# Minibinder variants against a putative pre-16S rRNA nuclease

The target is a putative pre-16S rRNA nuclease from Bacillota. Its binding site combines a loop and strand at D25–G33, the nearby R8, and a stretch of helices and loops from A109 to R143. All structures and binding outcomes described here come from computation, not experiment.

Target sequence: MSARPAGRILGIDYGRSRIGVAVSDPLGITARGLETVRWNGRDPADAVARICELAREQQVIAVVIGLPRRTDGKASESAEAARAFSERLKESLGLDPILWDERYTTVLAQRTLLEVGYRKNKRDVIDQVAAEIILQEYLDKQRTAAD

The binder has 94 residues and meets the target with two helices.

Starting binder sequence: GYRDFTDDEEIEALRMILAAKLEIFKLIDQIPATSKFYRMAYRFQYRQSKRMIRRVLRAGSFREAKRIIRRYKRKVMRKARKYIRQERAAEAAQ

Folding the sequences together gives this model.
């Protein structure tokens, strides 16, 4: 049925100095990379503010944040940092971000990130692709679960 | 498999994919979100993007990857323009 609530979803690839941001179409079918947000890794205030601006501009109804996990299932320091960032974003947005397990990350970004070894001034592309993949996998899982 | 890409070429391929999607989304968004043609266009784009990514990953050269990405963009843009025409025709018939 085409009655899925209209509204865009924002996808976040949290990083200590760069945060990749992606957005969906209003029907939640497909994701695209949107922006890379830079910050100092200690005080997230400016990064949170920028993400809130993007969320308002895109009129998003939900936010998905990638949550890295260790292969043994235990939380990592990166996951704890992402959770903390999520709480800051929740306070500012009034939306409770959905923590998404990155174990479902797709093949393209993984192969490219593993094989390429970023050496030049174009790293924002990788962050945006990673955010896009996180969001797309969330969207795909929601569709499969509804079926 | 080994790919005959430099690091810069890999990044550029990703950039081309992002740029193609942005242009495609901009075009499809000319269709009202309540229209069946909007949904049809985005579903077509999604299926084509998955095929394009799979083929780019198997591409043996950057030239081949560029060809794959351009073909994806052209095919989806053409389909989107067809849906735009169908939407406009349906609106005119009201």
């Amino acid at each position: 049925m085409s009655a899925r609530p209209a509204g865009r979803i924002l996808g976040i690839d949290y990083g200590r100095s760069r945060i990749g941001v992606a957005v969906s179409d209003p029907l939640g079918i497909t994701a695209r990379g949107l922006e890379t947000v830079r910050w100092n890794g200690r005080d997230p205030a400016d990064a949170v503010a920028r993400i809130c601006e993007l969320a308002r501009e895109q009129q998003v109804i939900a936010v998905v944040i990638g949550l890295p996990r260790r292969t043994d299932g235990k939380a990592s320091e990166s996951a704890e940092a992402a959770r903390a960032f999520s709480e800051r974003l929740k306070e500012s947005l009034g939306l409770d971000p959905i923590l998404w397990d990155e174990r479902y990350t797709t093949v393209l970004a993984q192969r490219t990130l593993l094989e390429v070894g970023y050496r030049k001034n174009k790293r924002d592309v990788i962050d945006q692709v990673a955010a896009e993949i996180i969001l797309q996998e969330y969207l795909d899982k929601q569709r499969t679960a509804a079926d | 498999g080994y790919r005959d890409f430099t690091d810069d070429e890999e990044i550029e391929a990703l950039r081309m994919i992002l740029a193609a999607k942005l242009e495609i989304f901009k075009l499809i968004d000319q269709i009202p979100a309540t229209s069946k043609f909007y949904r049809m266009a985005y579903r077509f784009q999604y299926r084509q993007s998955k095929r394009m990514i799979r083929r780019v990953l198997r591409a043996g050269s950057f030239r081949e990857a560029k060809r794959i990405i351009r073909r994806y963009k052209r095919k989806v843009m053409r389909k989107a323009r067809k849906y735009i025409r169908q939407e406009r025709a349906a609106e005119a018939a009201q």

Each step edits the parent sequence, meaning the best design up to that point, and is compared with it.

## 1. F25S

F25, in binder helix 1, lies against target T30 and R32. With serine here, predicted affinity increases greatly, and the edit is kept. S25 only grazes R32, while binder K21 now rests against that arginine and several more distant contacts shift. Removing the bulky ring may let the helix settle better beside the target strand.

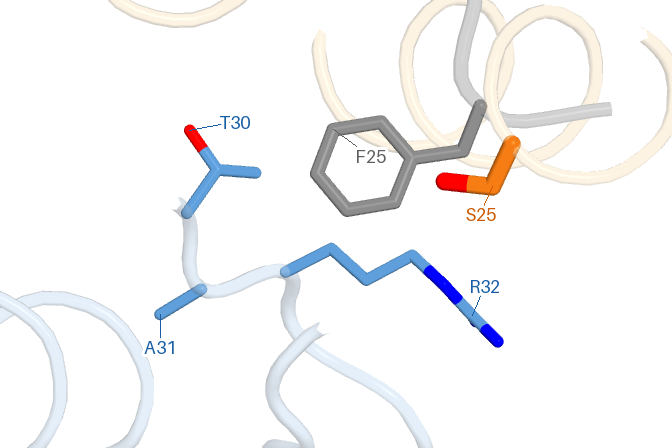
F25S beside target T30, A31 and R32, with the old side chain in gray, the new one in orange and target residues in blue. In every panel, a dashed line is a polar contact in that particular model; only those that persist from model to model count as bonds in the text.

## 2. R15E

Binder R15, in helix 1, makes only glancing contact with target V125. Predicted binding is improved by glutamate, which joins the parent sequence. Both E15 and its binder neighbor L14 now sit against V125. Closer packing could contribute, but no new salt bridge accounts for the gain.

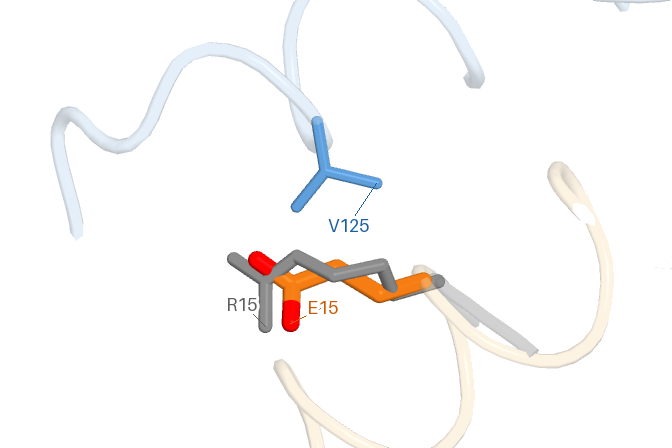
R15E next to target V125.

## 3. L22I

L22 of binder helix 1 just reaches target R32. Isoleucine is predicted to be deleterious and is dropped. I22 brushes R32 and G33, binder L18 trades target V129 for G33, and binder I11 and L14 lose target V125. The β-branched side chain may nudge the helix off this hydrophobic patch.

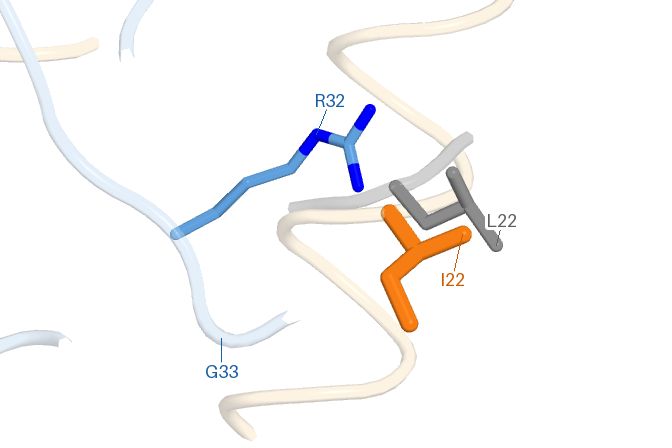
L22I with target R32 and G33.

## 4. L22E

The same binder leucine, at the edge of target R32, becomes glutamate. Predicted binding is unchanged, so L22 stays. E22 is just as loosely associated with R32 and forms no salt bridge, which may be why the complementary charge adds nothing.

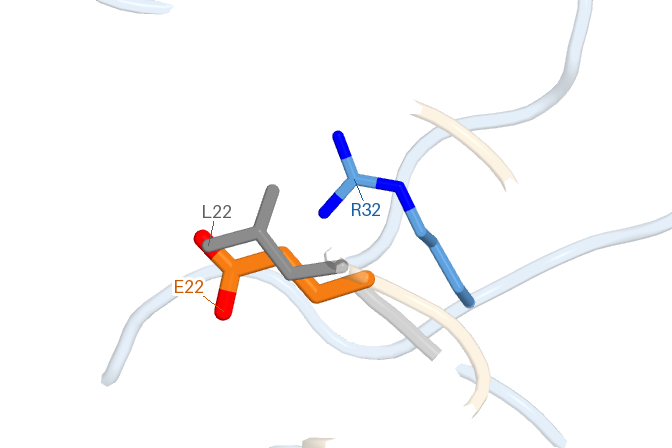
L22E near target R32.

## 5. K21I+L57V

Binder K21, in helix 1, lies against target R32 and forms a salt bridge with E132. Binder L57, in helix 2, covers target A109, T112 and L113. Predicted affinity decreases sharply, and neither edit is kept. The variant cannot be placed reliably on the target, so its contacts are unknown. Loss of the salt bridge is a plausible cause, though this step does not separate the two edits.

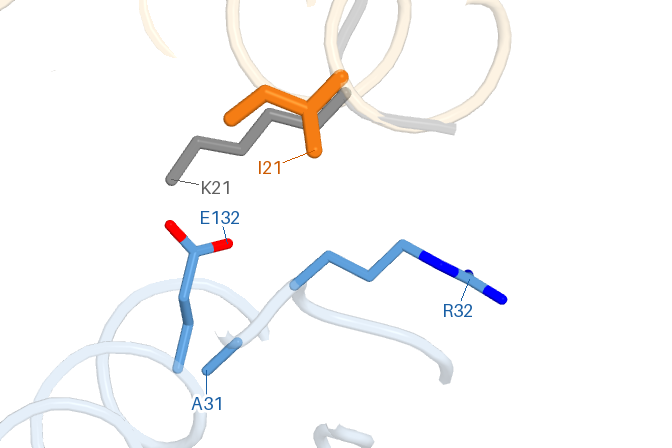
K21I overlaid on the parent sequence's pose, with target A31, R32 and E132.

## 6. K21M

Binder K21, the partner of target R32 and E132, now changes alone to methionine. Predicted binding is greatly reduced, and lysine remains. M21 still touches E132 but cannot form a salt bridge. Since methionine has a similar shape, the positive charge is probably what matters, an explanation that also fits step 5.

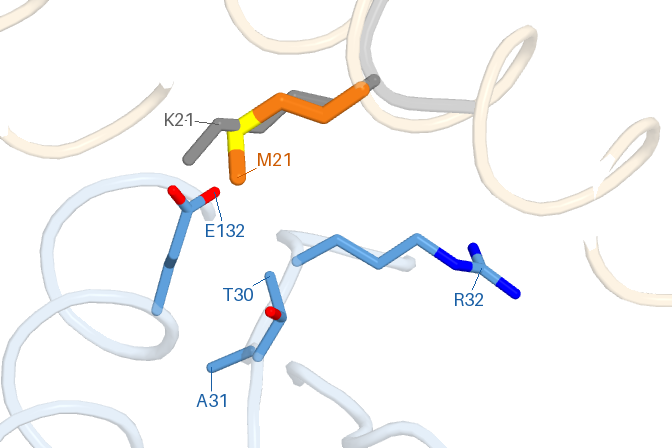
K21M among target T30, A31, R32 and E132.

## 7. E10K+R43E

E10 in binder helix 1 contacts target V116, and R43 in binder helix 2 contacts target I29. Together the charge reversals are predicted to be beneficial, and both carry forward.

The old contacts persist. K10 adds a hydrogen bond to the backbone of target E115, and E43 forms a salt bridge with target R143, which loses its hydrogen bond to binder Y46. Binder Y2 and R3 also come to rest on target T112, with R3 pairing with E115. Each edit plausibly suits the nearby target charge better, but neither can be credited alone.

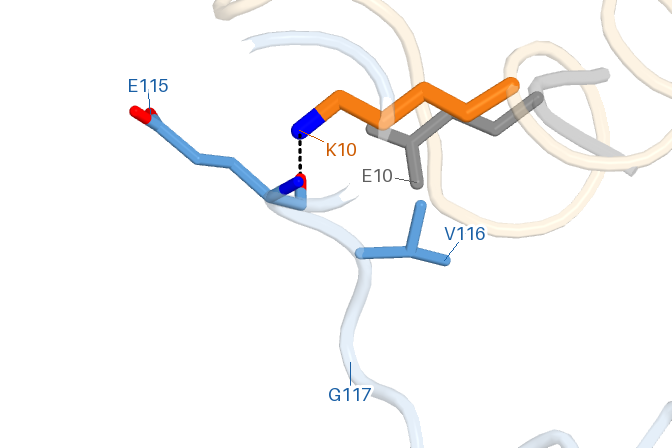
E10K beside target E115, V116 and G117.

## 8. L57S

Binder L57 spans A109, T112 and L113 on a target helix. Serine is predicted to be neutral and is not adopted. S57 has no lasting contact with the target, while binder R3 gains packing against target E115. The leucine's contacts appear dispensable, which further points to K21I as the likelier problem in step 5.

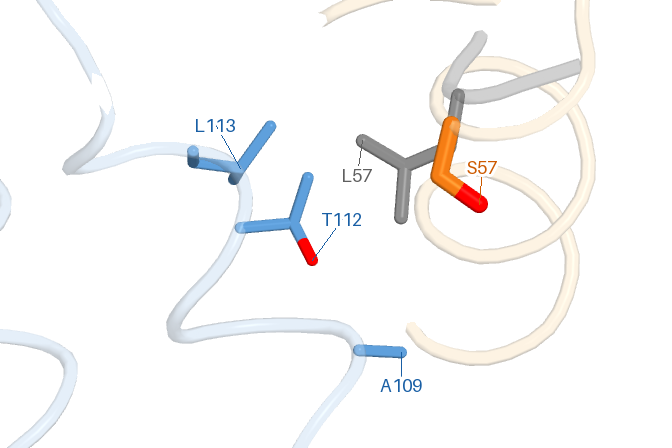
L57S facing target A109, T112 and L113.

## 9. Y38N

Y38, in binder helix 2, rests on target loop residues P26 and L27. Asparagine leaves predicted affinity about the same, and the parent sequence keeps tyrosine. N38 only skims L27, but binder A33 now meets P26, perhaps making up for the missing ring.

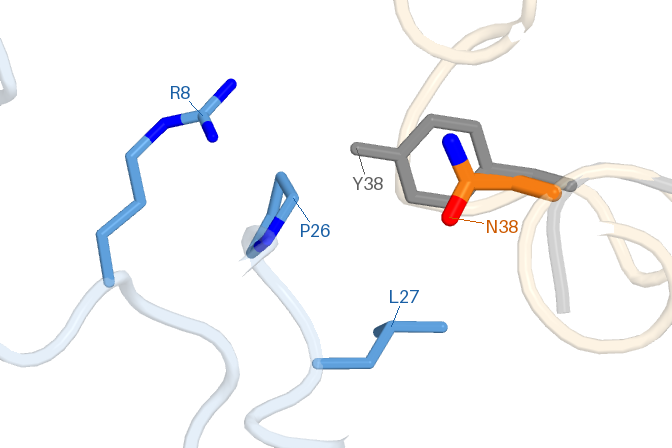
Y38N with target R8, P26 and L27.

## 10. D7E

Binder D7, early in helix 1, touches target V116 and G117 and hydrogen-bonds to the G117 backbone. Predicted binding is unchanged with glutamate, so D7 stays. The longer side chain lies against target R119 instead, suggesting that this loop offers comparable alternative contacts.

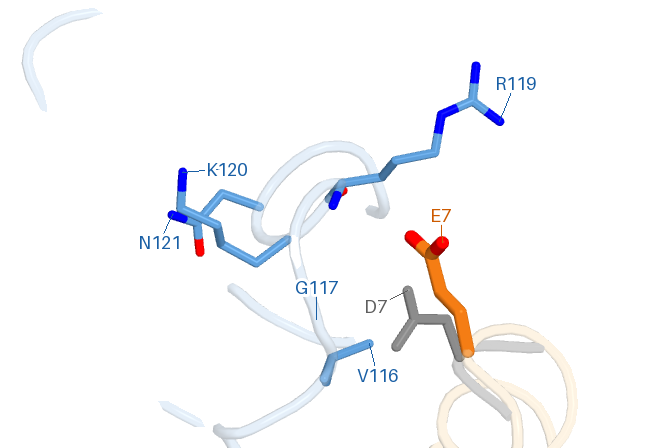
D7E alongside target V116, G117, R119, K120 and N121.

## 11. R3H+Y42L

R3, in the binder's N-terminal loop, touches target T112 and forms a salt bridge with E115. Y42, in binder helix 2, sits on target D25 and I29. The pair is predicted to be neutral and is set aside.

H3 retains only faint contact with E115, whereas L42 keeps both partners and adds target L27. Binder S25 gains packing on target R32, and binder K21 loses a hydrogen bond to the target A31 backbone. Gains and losses may cancel, or each may be small.

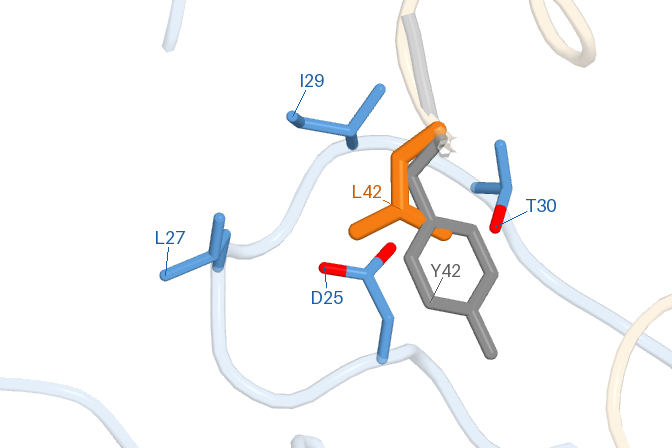
Y42L among target D25, L27, I29 and T30.

## 12. E15R

Binder E15, which lies against target V125, returns to arginine. Predicted affinity stays about level, and E15 is retained. R15 scarcely reaches V125, and binder I11 loses that contact. The contacts do not explain why glutamate helps in step 2 yet makes little difference here, although the parent sequence has changed in between.

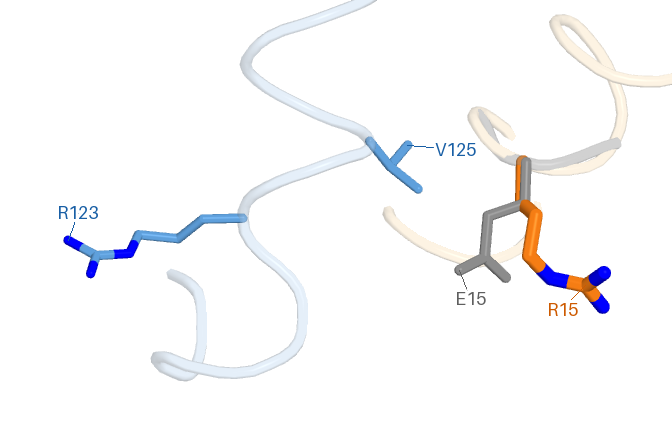
E15R near target R123 and V125.

## 13. Q45L

Q45 of binder helix 2 is in marginal contact with target T30. With leucine, predicted binding is unchanged, and the edit is not kept. L45 fits more closely against T30, but binder S25 loses a hydrogen bond to target R32, possibly offsetting the added packing.

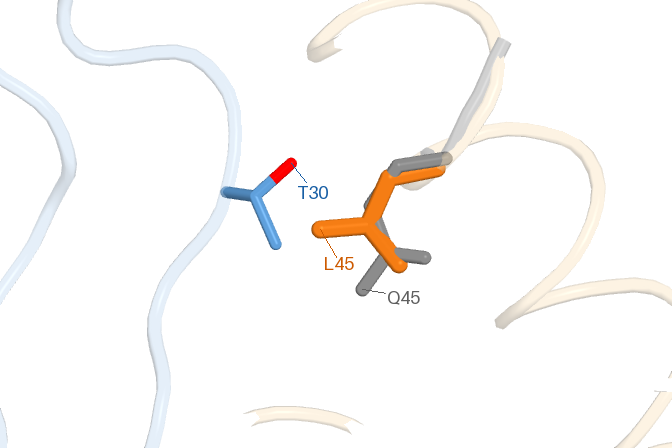
Q45L next to target T30.

## 14. D7N+E15N

Binder D7 contacts target V116 and G117, and binder E15 contacts target V125. Replacing both acids with asparagine is predicted to be neutral, so the parent sequence stands. These contacts all survive, including the hydrogen bond to the G117 backbone, and so seem not to need a negative charge.

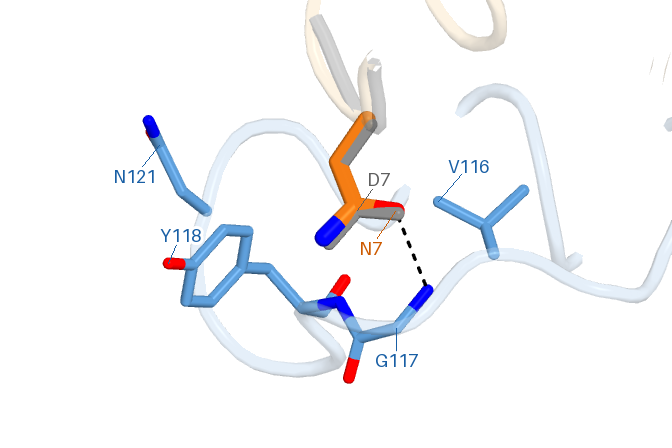
D7N with target V116, G117, Y118 and N121.

## 15. E15V

Binder E15, against target V125, now becomes valine. There is no appreciable change in predicted affinity, and glutamate stays. V15 also rests on V125. In this background, the position appears to accept charged, polar and nonpolar side chains.

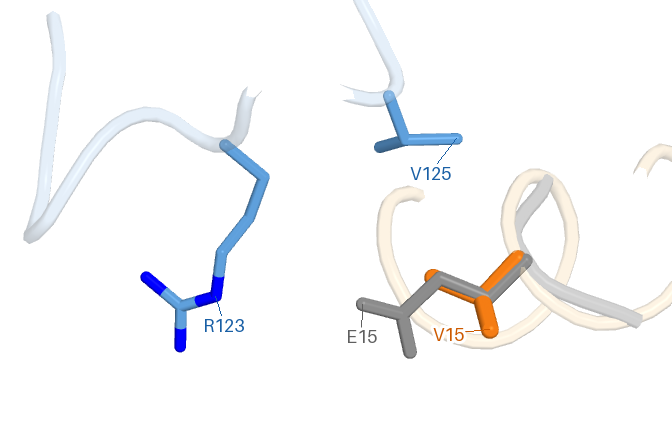
E15V beside target R123 and V125.

## 16. Y2I+I11D

Y2, in the binder's N-terminal loop, lies on target T112 and L113 and hydrogen-bonds to the L113 backbone. I11, in binder helix 1, nestles among target V116, R123, V125 and I126. The combination is predicted to be strongly deleterious and is discarded.

I2 makes no stable contact. D11 moves to target Y118 and K122, with a backbone hydrogen bond to Y118. Binder R3 loses its packing on T112, and binder D7 loses V116 and its hydrogen bond to target G117. A charge in a largely hydrophobic pocket is a likely cause, but loss of the tyrosine may also contribute.

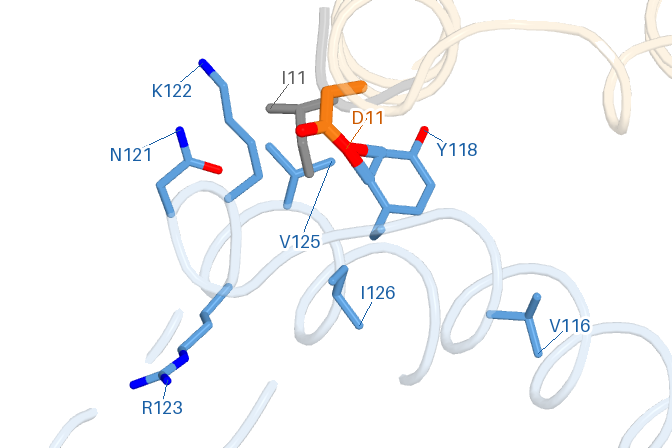
I11D with target V116, Y118, N121, K122, R123, V125 and I126.

## 17. L22A+S25D

In the parent sequence, both of these helix 1 residues meet target R32, L22 through packing and S25 through a hydrogen bond. Predicted binding is unchanged, and the edits are not carried forward. D25 forms salt bridges with target R8 and R32, while A22 hardly reaches R32 and binder K21 loses its hydrogen bond to the target A31 backbone. The new ion pairs may merely balance those losses.

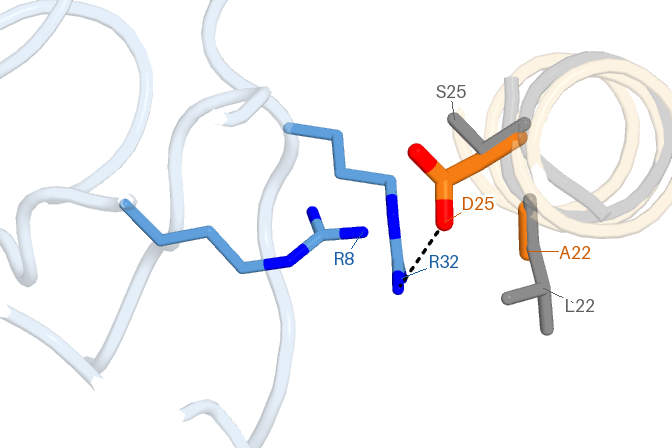
L22A+S25D near target R8 and R32.

## Final design

The best design overall carries E10K+R15E+F25S+R43E. Its predicted binding is greatly improved over the start, and its interface is modelled with confidence.

Final binder sequence: GYRDFTDDEKIEALEMILAAKLEISKLIDQIPATSKFYRMAYEFQYRQSKRMIRRVLRAGSFREAKRIIRRYKRKVMRKARKYIRQERAAEAAQ

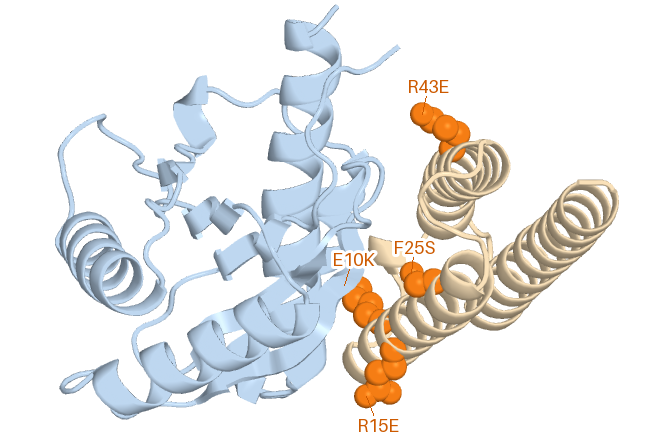
The final complex, with the target in pale blue, the binder in pale orange and side chains that differ from the start as orange spheres.

## What this target wants from a binder

The predictions favor lysine at binder position 21, paired with target E132, and a small polar residue at position 25 beside target R32. Hydrophobic binder residues I11, L14 and L18 cover the patch around target V125 and V129, while binder Y2 lies on target T112 and L113. Binder K10 and E43 are favored as a pair, meeting target E115 and R143 respectively.

Binder helix 2 covers the target's D25–I29 loop, although its positions 38, 42, 45 and 57 tolerate the replacements tried. So do positions 7 and 15 in helix 1, where glutamate at 15 helps only in the earlier background.

The predictions argue against an uncharged residue at binder position 21, phenylalanine at 25, isoleucine at 22, and aspartate at 11 combined with the loss of Y2.